Redesigning an antibody against a bacterial Nudix protein

The starting design was an antibody Fv set against a bacterial Nudix hydrolase domain-containing protein. All structures and binding effects described here were computed, not measured.

Target: MKKGIDFIGVSVGALIVNDERKILLTKRSKNARNARNHWEAPGGAVHFWEKREDAIKREIKEELGIEIEISGVLQVADEILPKDKQHWLATTYLAKIKRGTPKIMEPEKCDEIGWFFLNNLPKPISYITYLDLKEYKKRLRNRR

Starting design: VH: QITLKESGPTLVKPTQTLTLTCTVSGFSIADDILHWIRQPPGKALEWLGVIFFFDYEEYNAAFMSRLTITKDNSKNQVVLTMNNMDPVDTATYYCARMDIFIDGFDYWGQGTLVTVSS VL: DIQMTQSPSSLSASVGDRVTITCKASQDIQTDLAWYQQKPGKAPKLLIYDASKRYTGVPDRFSGSGYGTDFTFTISSLQPEDIATYFCQQNYRTPLTFGQGTKLEIK

H: and L: mark the antibody's heavy and light chains, and unprefixed residues belong to the target. Numbering is sequential along each chain.

The heavy chain laid hydrophobic side chains across P124, I125, Y127 and Y130, and its third loop reached L118 and N119. Aspartates from both chains paired with K123, K134, K137 and R141. Each trial modified the best design so far, called the parent sequence.

1. H:F54M replaced a ring resting on S126 and Y127, and H:I102F a side chain that grazed K137. The pair was predicted to be binding-neutral and was not kept. H:M54 made no stable contact and H:F102 still only grazed K137, suggesting that neither original contact was essential.

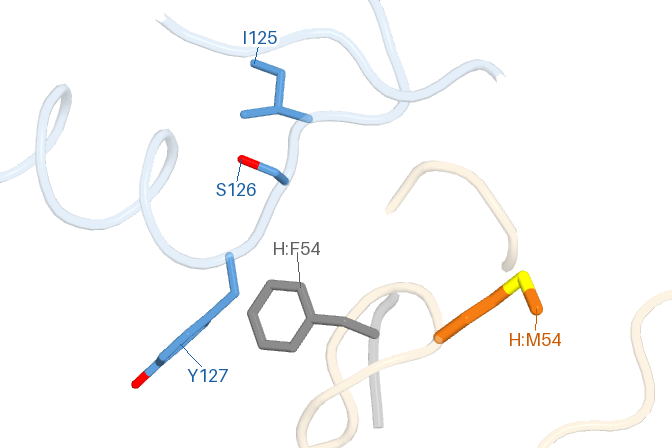
H:F54M beside S126 and Y127, with the old side chain gray, the new one orange and target residues blue. Dashes in these pictures mark polar contacts in a single prediction; the text follows the consensus of the predictions, so the two can differ.

2. H:Y56I altered a contact with Y127, while H:D103L and L:D32G removed salt bridges to K134 and K137, and to R141, respectively. The prediction was a large regression from the parent sequence. No reliable binding pose emerged, perhaps because this basic surface had lost two acidic partners at once.

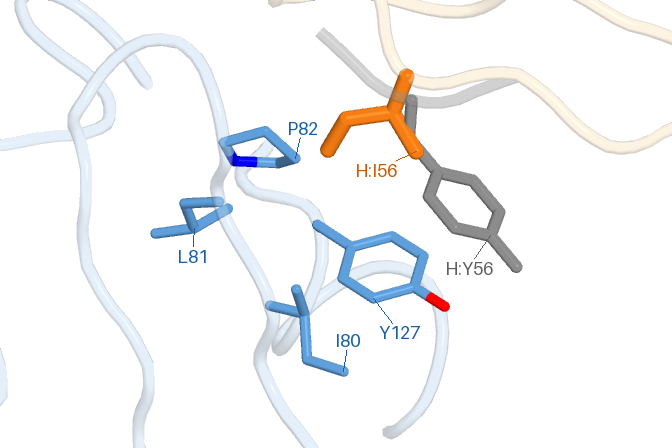
H:Y56I overlaid on the parent's pose, near L81 and Y127.

3. H:Y56H changed the ring against Y127, and H:F101N the one against L118 and N119. With both in place, predicted affinity rose sharply, and this became the parent sequence. H:H56 hydrogen-bonded to Y127, while H:N101 bonded to the backbone of N120 and L121. An amide can both donate and accept hydrogen bonds, which probably suited that loop, though either change could have driven the gain.

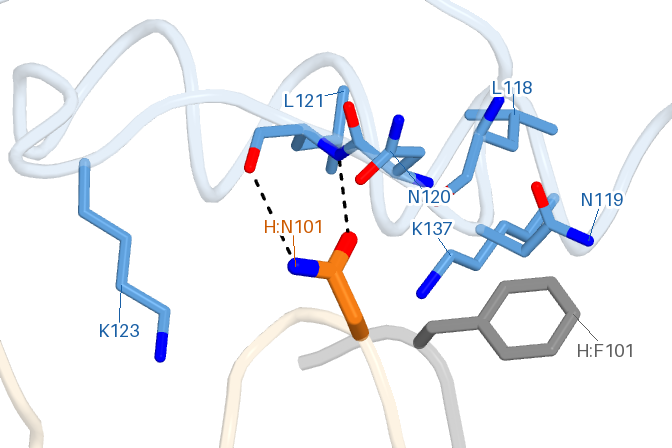
H:F101N beside N119, N120 and L121.

4. H:I100L reshaped a residue lying against L121, K123, I125 and Y130, H:N101Q lengthened the amide bonded to N120 and L121, and L:Y92K replaced a ring on K138. Together they were a large loss for predicted binding, leaving no dependable pose. The heavy-chain loop may have stopped fitting, or K138 may have repelled the new lysine.

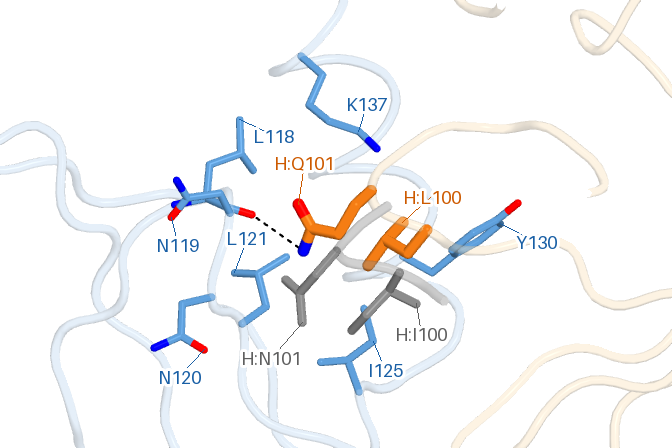
H:N101Q and H:I100L near N120, L121, I125 and Y130.

5. H:D32F removed a salt bridge to K123, and L:T31P a hydrogen bond to R141. Modelled binding fell behind the parent sequence. The phenylalanine only brushed K123 and the proline simply leaned on R141, so nonpolar contact was apparently a poor substitute for one or both bonds.

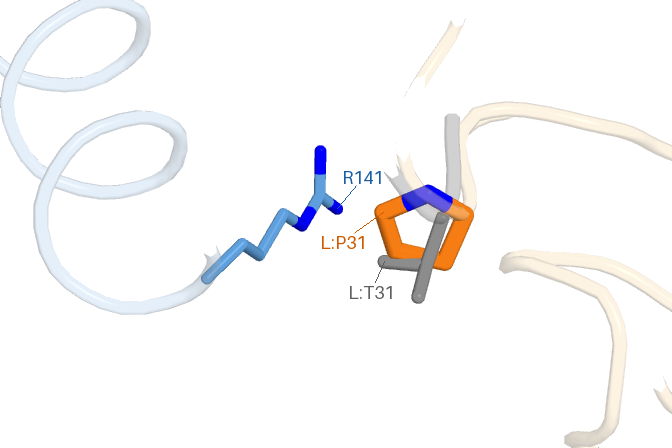
L:T31P beside R141.

6. H:F52L changed a ring on Y127 and Y130, H:N101S shortened the residue bonded to N120 and L121, and L:D50Y removed a salt bridge to R141. Predicted affinity fell. H:L52 kept both tyrosine contacts, but H:S101 lost the N120 bond and L:Y50 bonded to K137 instead of R141, making those two changes the likelier causes.

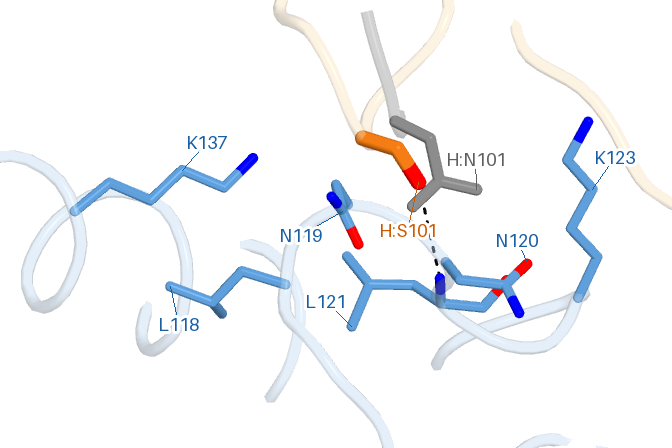
H:N101S beside N119, N120 and L121.

7. H:R97Q removed a positive charge near K123, H:D103Y an acid paired with K137 and R141, and L:D32L another paired with R141. The set was a heavy loss for computed binding. The antibody could not be placed reliably, so any relief from repulsion was presumably outweighed by the other changes.

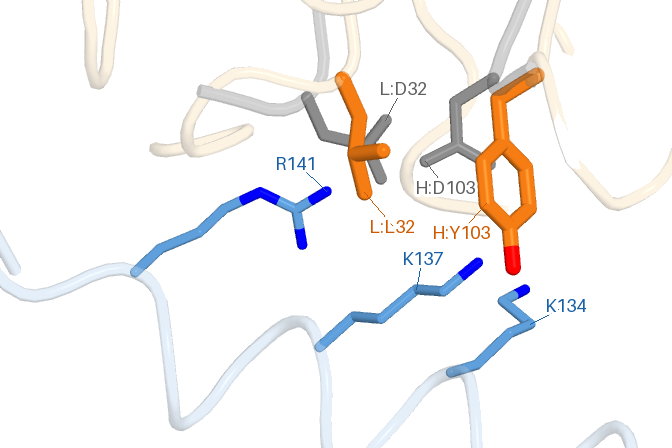
H:D103Y and L:D32L near K134, K137 and R141.

8. L:Q30D replaced a glutamine bonded to the K138 backbone, and L:T31Q a threonine bonded to R141. The variant was predicted to trail the parent sequence by a wide margin. L:D30 formed a salt bridge with R141, and L:Q31 lay against it. The new charge pair seemingly could not repay the lost hydrogen bonds, which included the one from H:N101 to N120.

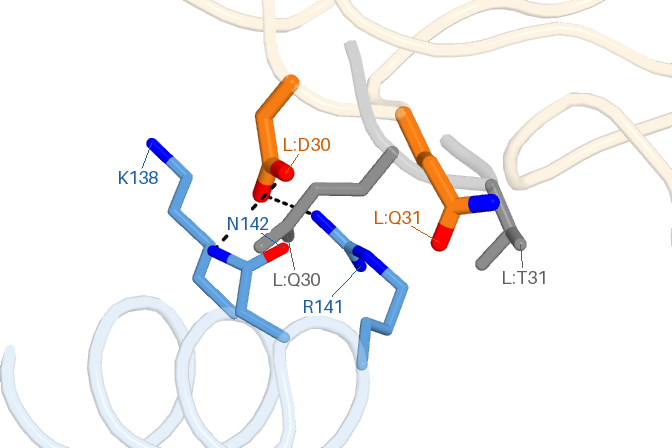
L:Q30D and L:T31Q near K138, R141 and N142.

9. H:F54V shrank a residue touching A35, H38, S126 and Y127, L:Q30T shortened the partner of the K138 backbone, and L:D50W removed a salt bridge to R141. Expected affinity dropped steeply. H:V54 reached only H38, L:T30 skimmed R141 and N142, and L:W50 rested on R141. Lost polar bonds, again including the one to N120, offered a plausible explanation.

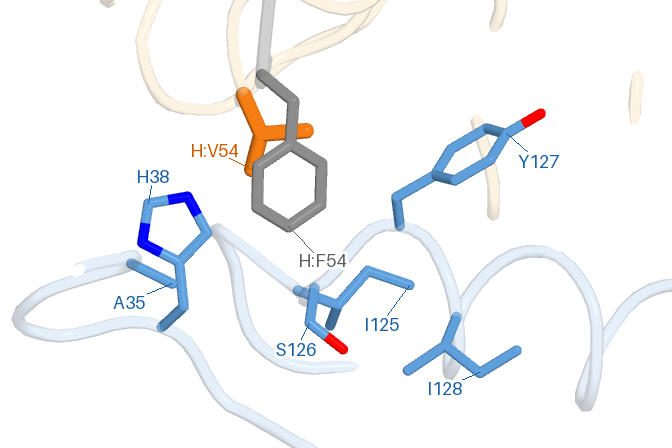
H:F54V near A35, H38, S126 and Y127.

10. H:H56P and L:Q30E replaced residues hydrogen-bonded to Y127 and the K138 backbone, respectively. They were a major loss for predicted binding. Proline still touched Y127, and glutamate engaged R141 and N142, but both original bonds disappeared. That may have mattered: neither proline nor a charged glutamate side chain can donate a hydrogen bond.

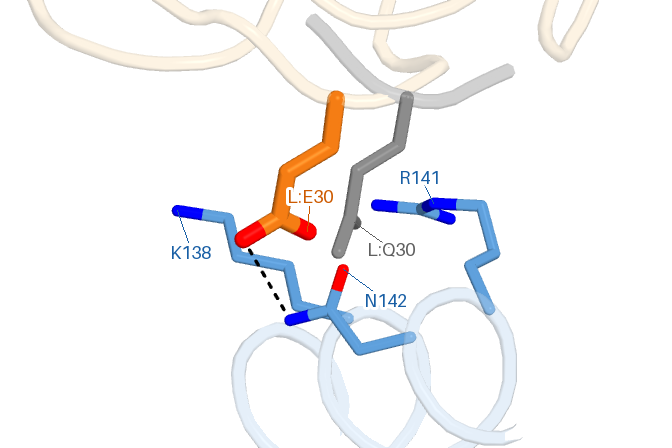
L:Q30E beside K138, R141 and N142.

11. H:D31N changed a residue skimming K123 and P124, H:I100Y enlarged the one against L121, K123, I125 and Y130, and L:D32W removed a salt bridge to R141. The result was a predicted improvement on the parent sequence and took its place. H:N31 settled on P124, H:Y100 added hydrogen bonds to the P122 and I125 backbone, and L:W32 spread across K134, K137, K138 and R141. No change was tested alone, but tyrosine plausibly combined packing with a polar anchor, while tryptophan could suit the long carbon stems of lysine and arginine.

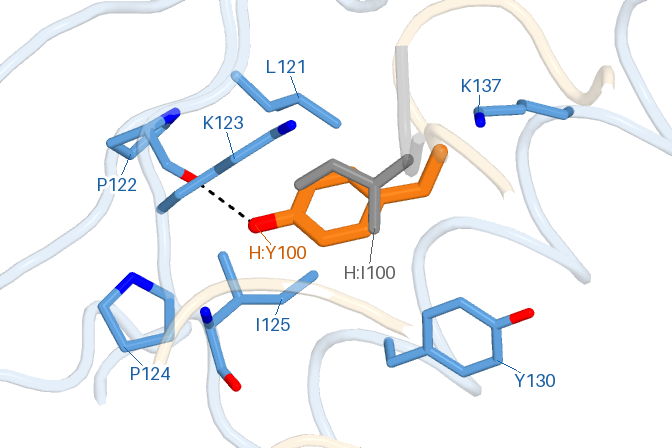
H:I100Y among L121, P122, I125 and Y130.

12. H:N101V removed the amide bonded to N120 and L121, H:D103Q neutralized the partner of K137 and R141, and L:T31P changed a residue now only grazing R141 and R143. Computed affinity plunged, and no credible pose remained. Losing two polar anchors from one heavy-chain loop was a likely cause.

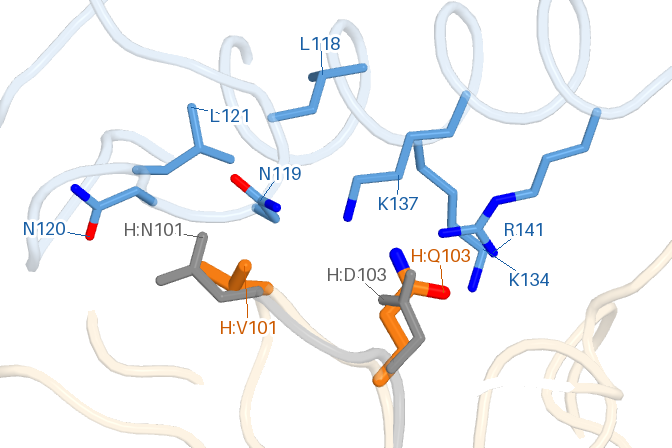
H:N101V and H:D103Q overlaid on the parent's pose, near N120, L121, K137 and R141.

13. H:F52L replaced a ring on Y130, H:F54G removed one on Y127 and Y130, and H:M98F changed a residue with no lasting target contact. The trio was a gain for predicted binding and became the parent sequence. H:L52 met both tyrosines, while H:G54 only brushed L81 and H:F98 only brushed Y130. The unchanged H:F53 gained contact with both tyrosines, so trimming its neighbors may have let it settle closer.

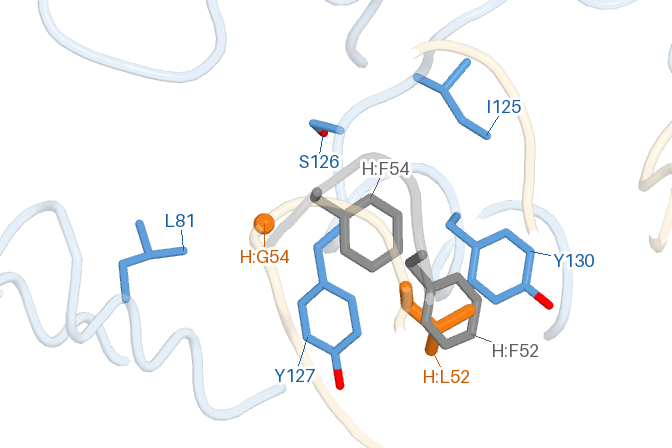
H:F54G and H:F52L near L81, Y127 and Y130.

14. H:D32Y removed a salt bridge to K123, H:F98V shrank the ring skimming Y130, and H:N101W replaced the amide bonded to N120 and L121. Modelled binding ended far below the parent sequence. H:Y32 still touched K123, H:V98 had no stable contact, and H:W101 lay on L118 and N119. Aromatic bulk apparently could not stand in for the lost polar bonds.

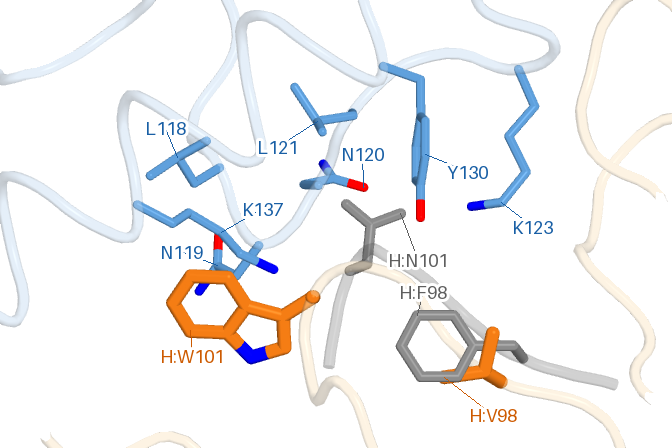
H:N101W and H:F98V near L118, N119 and Y130.

15. H:D32E lengthened the acid paired with K123, H:N101L replaced the partner of N120 and L121, and L:W32E removed the ring spanning K134, K137, K138 and R141. Predicted affinity declined. H:E32 kept its salt bridge and L:E32 paired with K138 and R141, but H:L101 merely touched L121. The lost backbone bonds or tryptophan packing probably outweighed the added charge pairs.

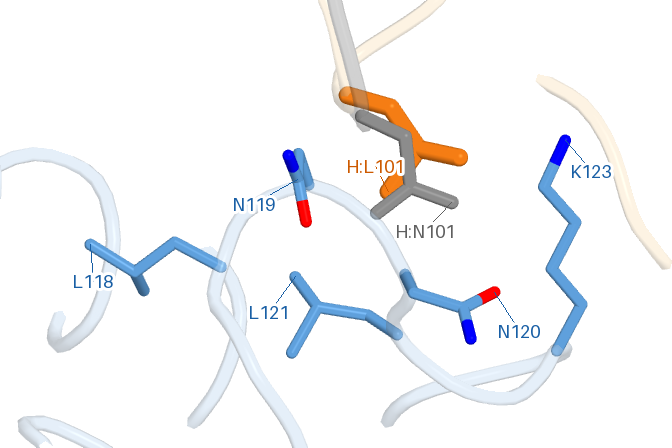
H:N101L beside N119, N120 and L121.

16. H:D103Y removed the salt bridges to K137 and R141, and L:N91G changed a residue whose backbone bonded to K134. The pair was a severe loss for predicted binding, with no trustworthy pose. Glycine can still make backbone bonds, so the missing acid seemed the likelier cause, although added flexibility could have contributed.

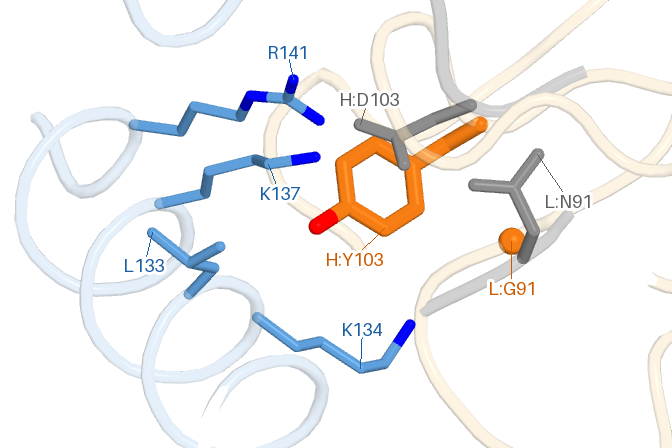
H:D103Y and L:N91G overlaid on the parent's pose, near K134, K137 and R141.

The best design came from trial 13 and combined H:D31N, H:F52L, H:F54G, H:Y56H, H:M98F, H:I100Y, H:F101N and L:D32W. It had a confidently modelled interface and was predicted to bind far better than the start.

Final design: VH: QITLKESGPTLVKPTQTLTLTCTVSGFSIANDILHWIRQPPGKALEWLGVILFGDHEEYNAAFMSRLTITKDNSKNQVVLTMNNMDPVDTATYYCARFDYNIDGFDYWGQGTLVTVSS VL: DIQMTQSPSSLSASVGDRVTITCKASQDIQTWLAWYQQKPGKAPKLLIYDASKRYTGVPDRFSGSGYGTDFTFTISSLQPEDIATYFCQQNYRTPLTFGQGTKLEIK

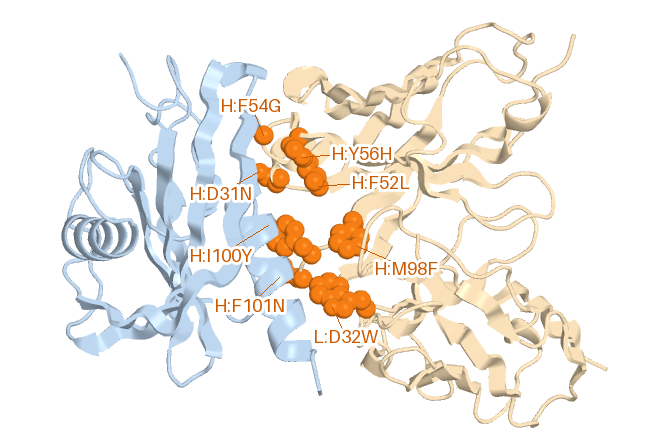
The final complex, with the target pale blue, the antibody pale orange and side chains that differ from the start as orange spheres.

Because changes always came in groups, the target's preferences at single positions remained inferences. The predictions favored side chains that hydrogen-bonded to its backbone: H:N101 at N120 and L121, H:Y100 at P122, and L:Q30 at K138. Every variant replacing that asparagine or glutamine fared worse, even when the substitute was chemically similar.

Around Y127 and Y130, they favored the aromatic H:F53 flanked by smaller residues, with histidine at H:56. On the basic helix, they favored a broad tryptophan at L:32 alongside acids at H:103 and L:50, while acids at H:32 and H:99 paired with K123.

The clearest move to avoid was replacing H:D103, since every variant that did so lacked a reliable pose. The predictions also disfavored the variants that added prolines at H:56 or L:31, and those that gave up a hydrogen bond to the target's backbone for another salt bridge.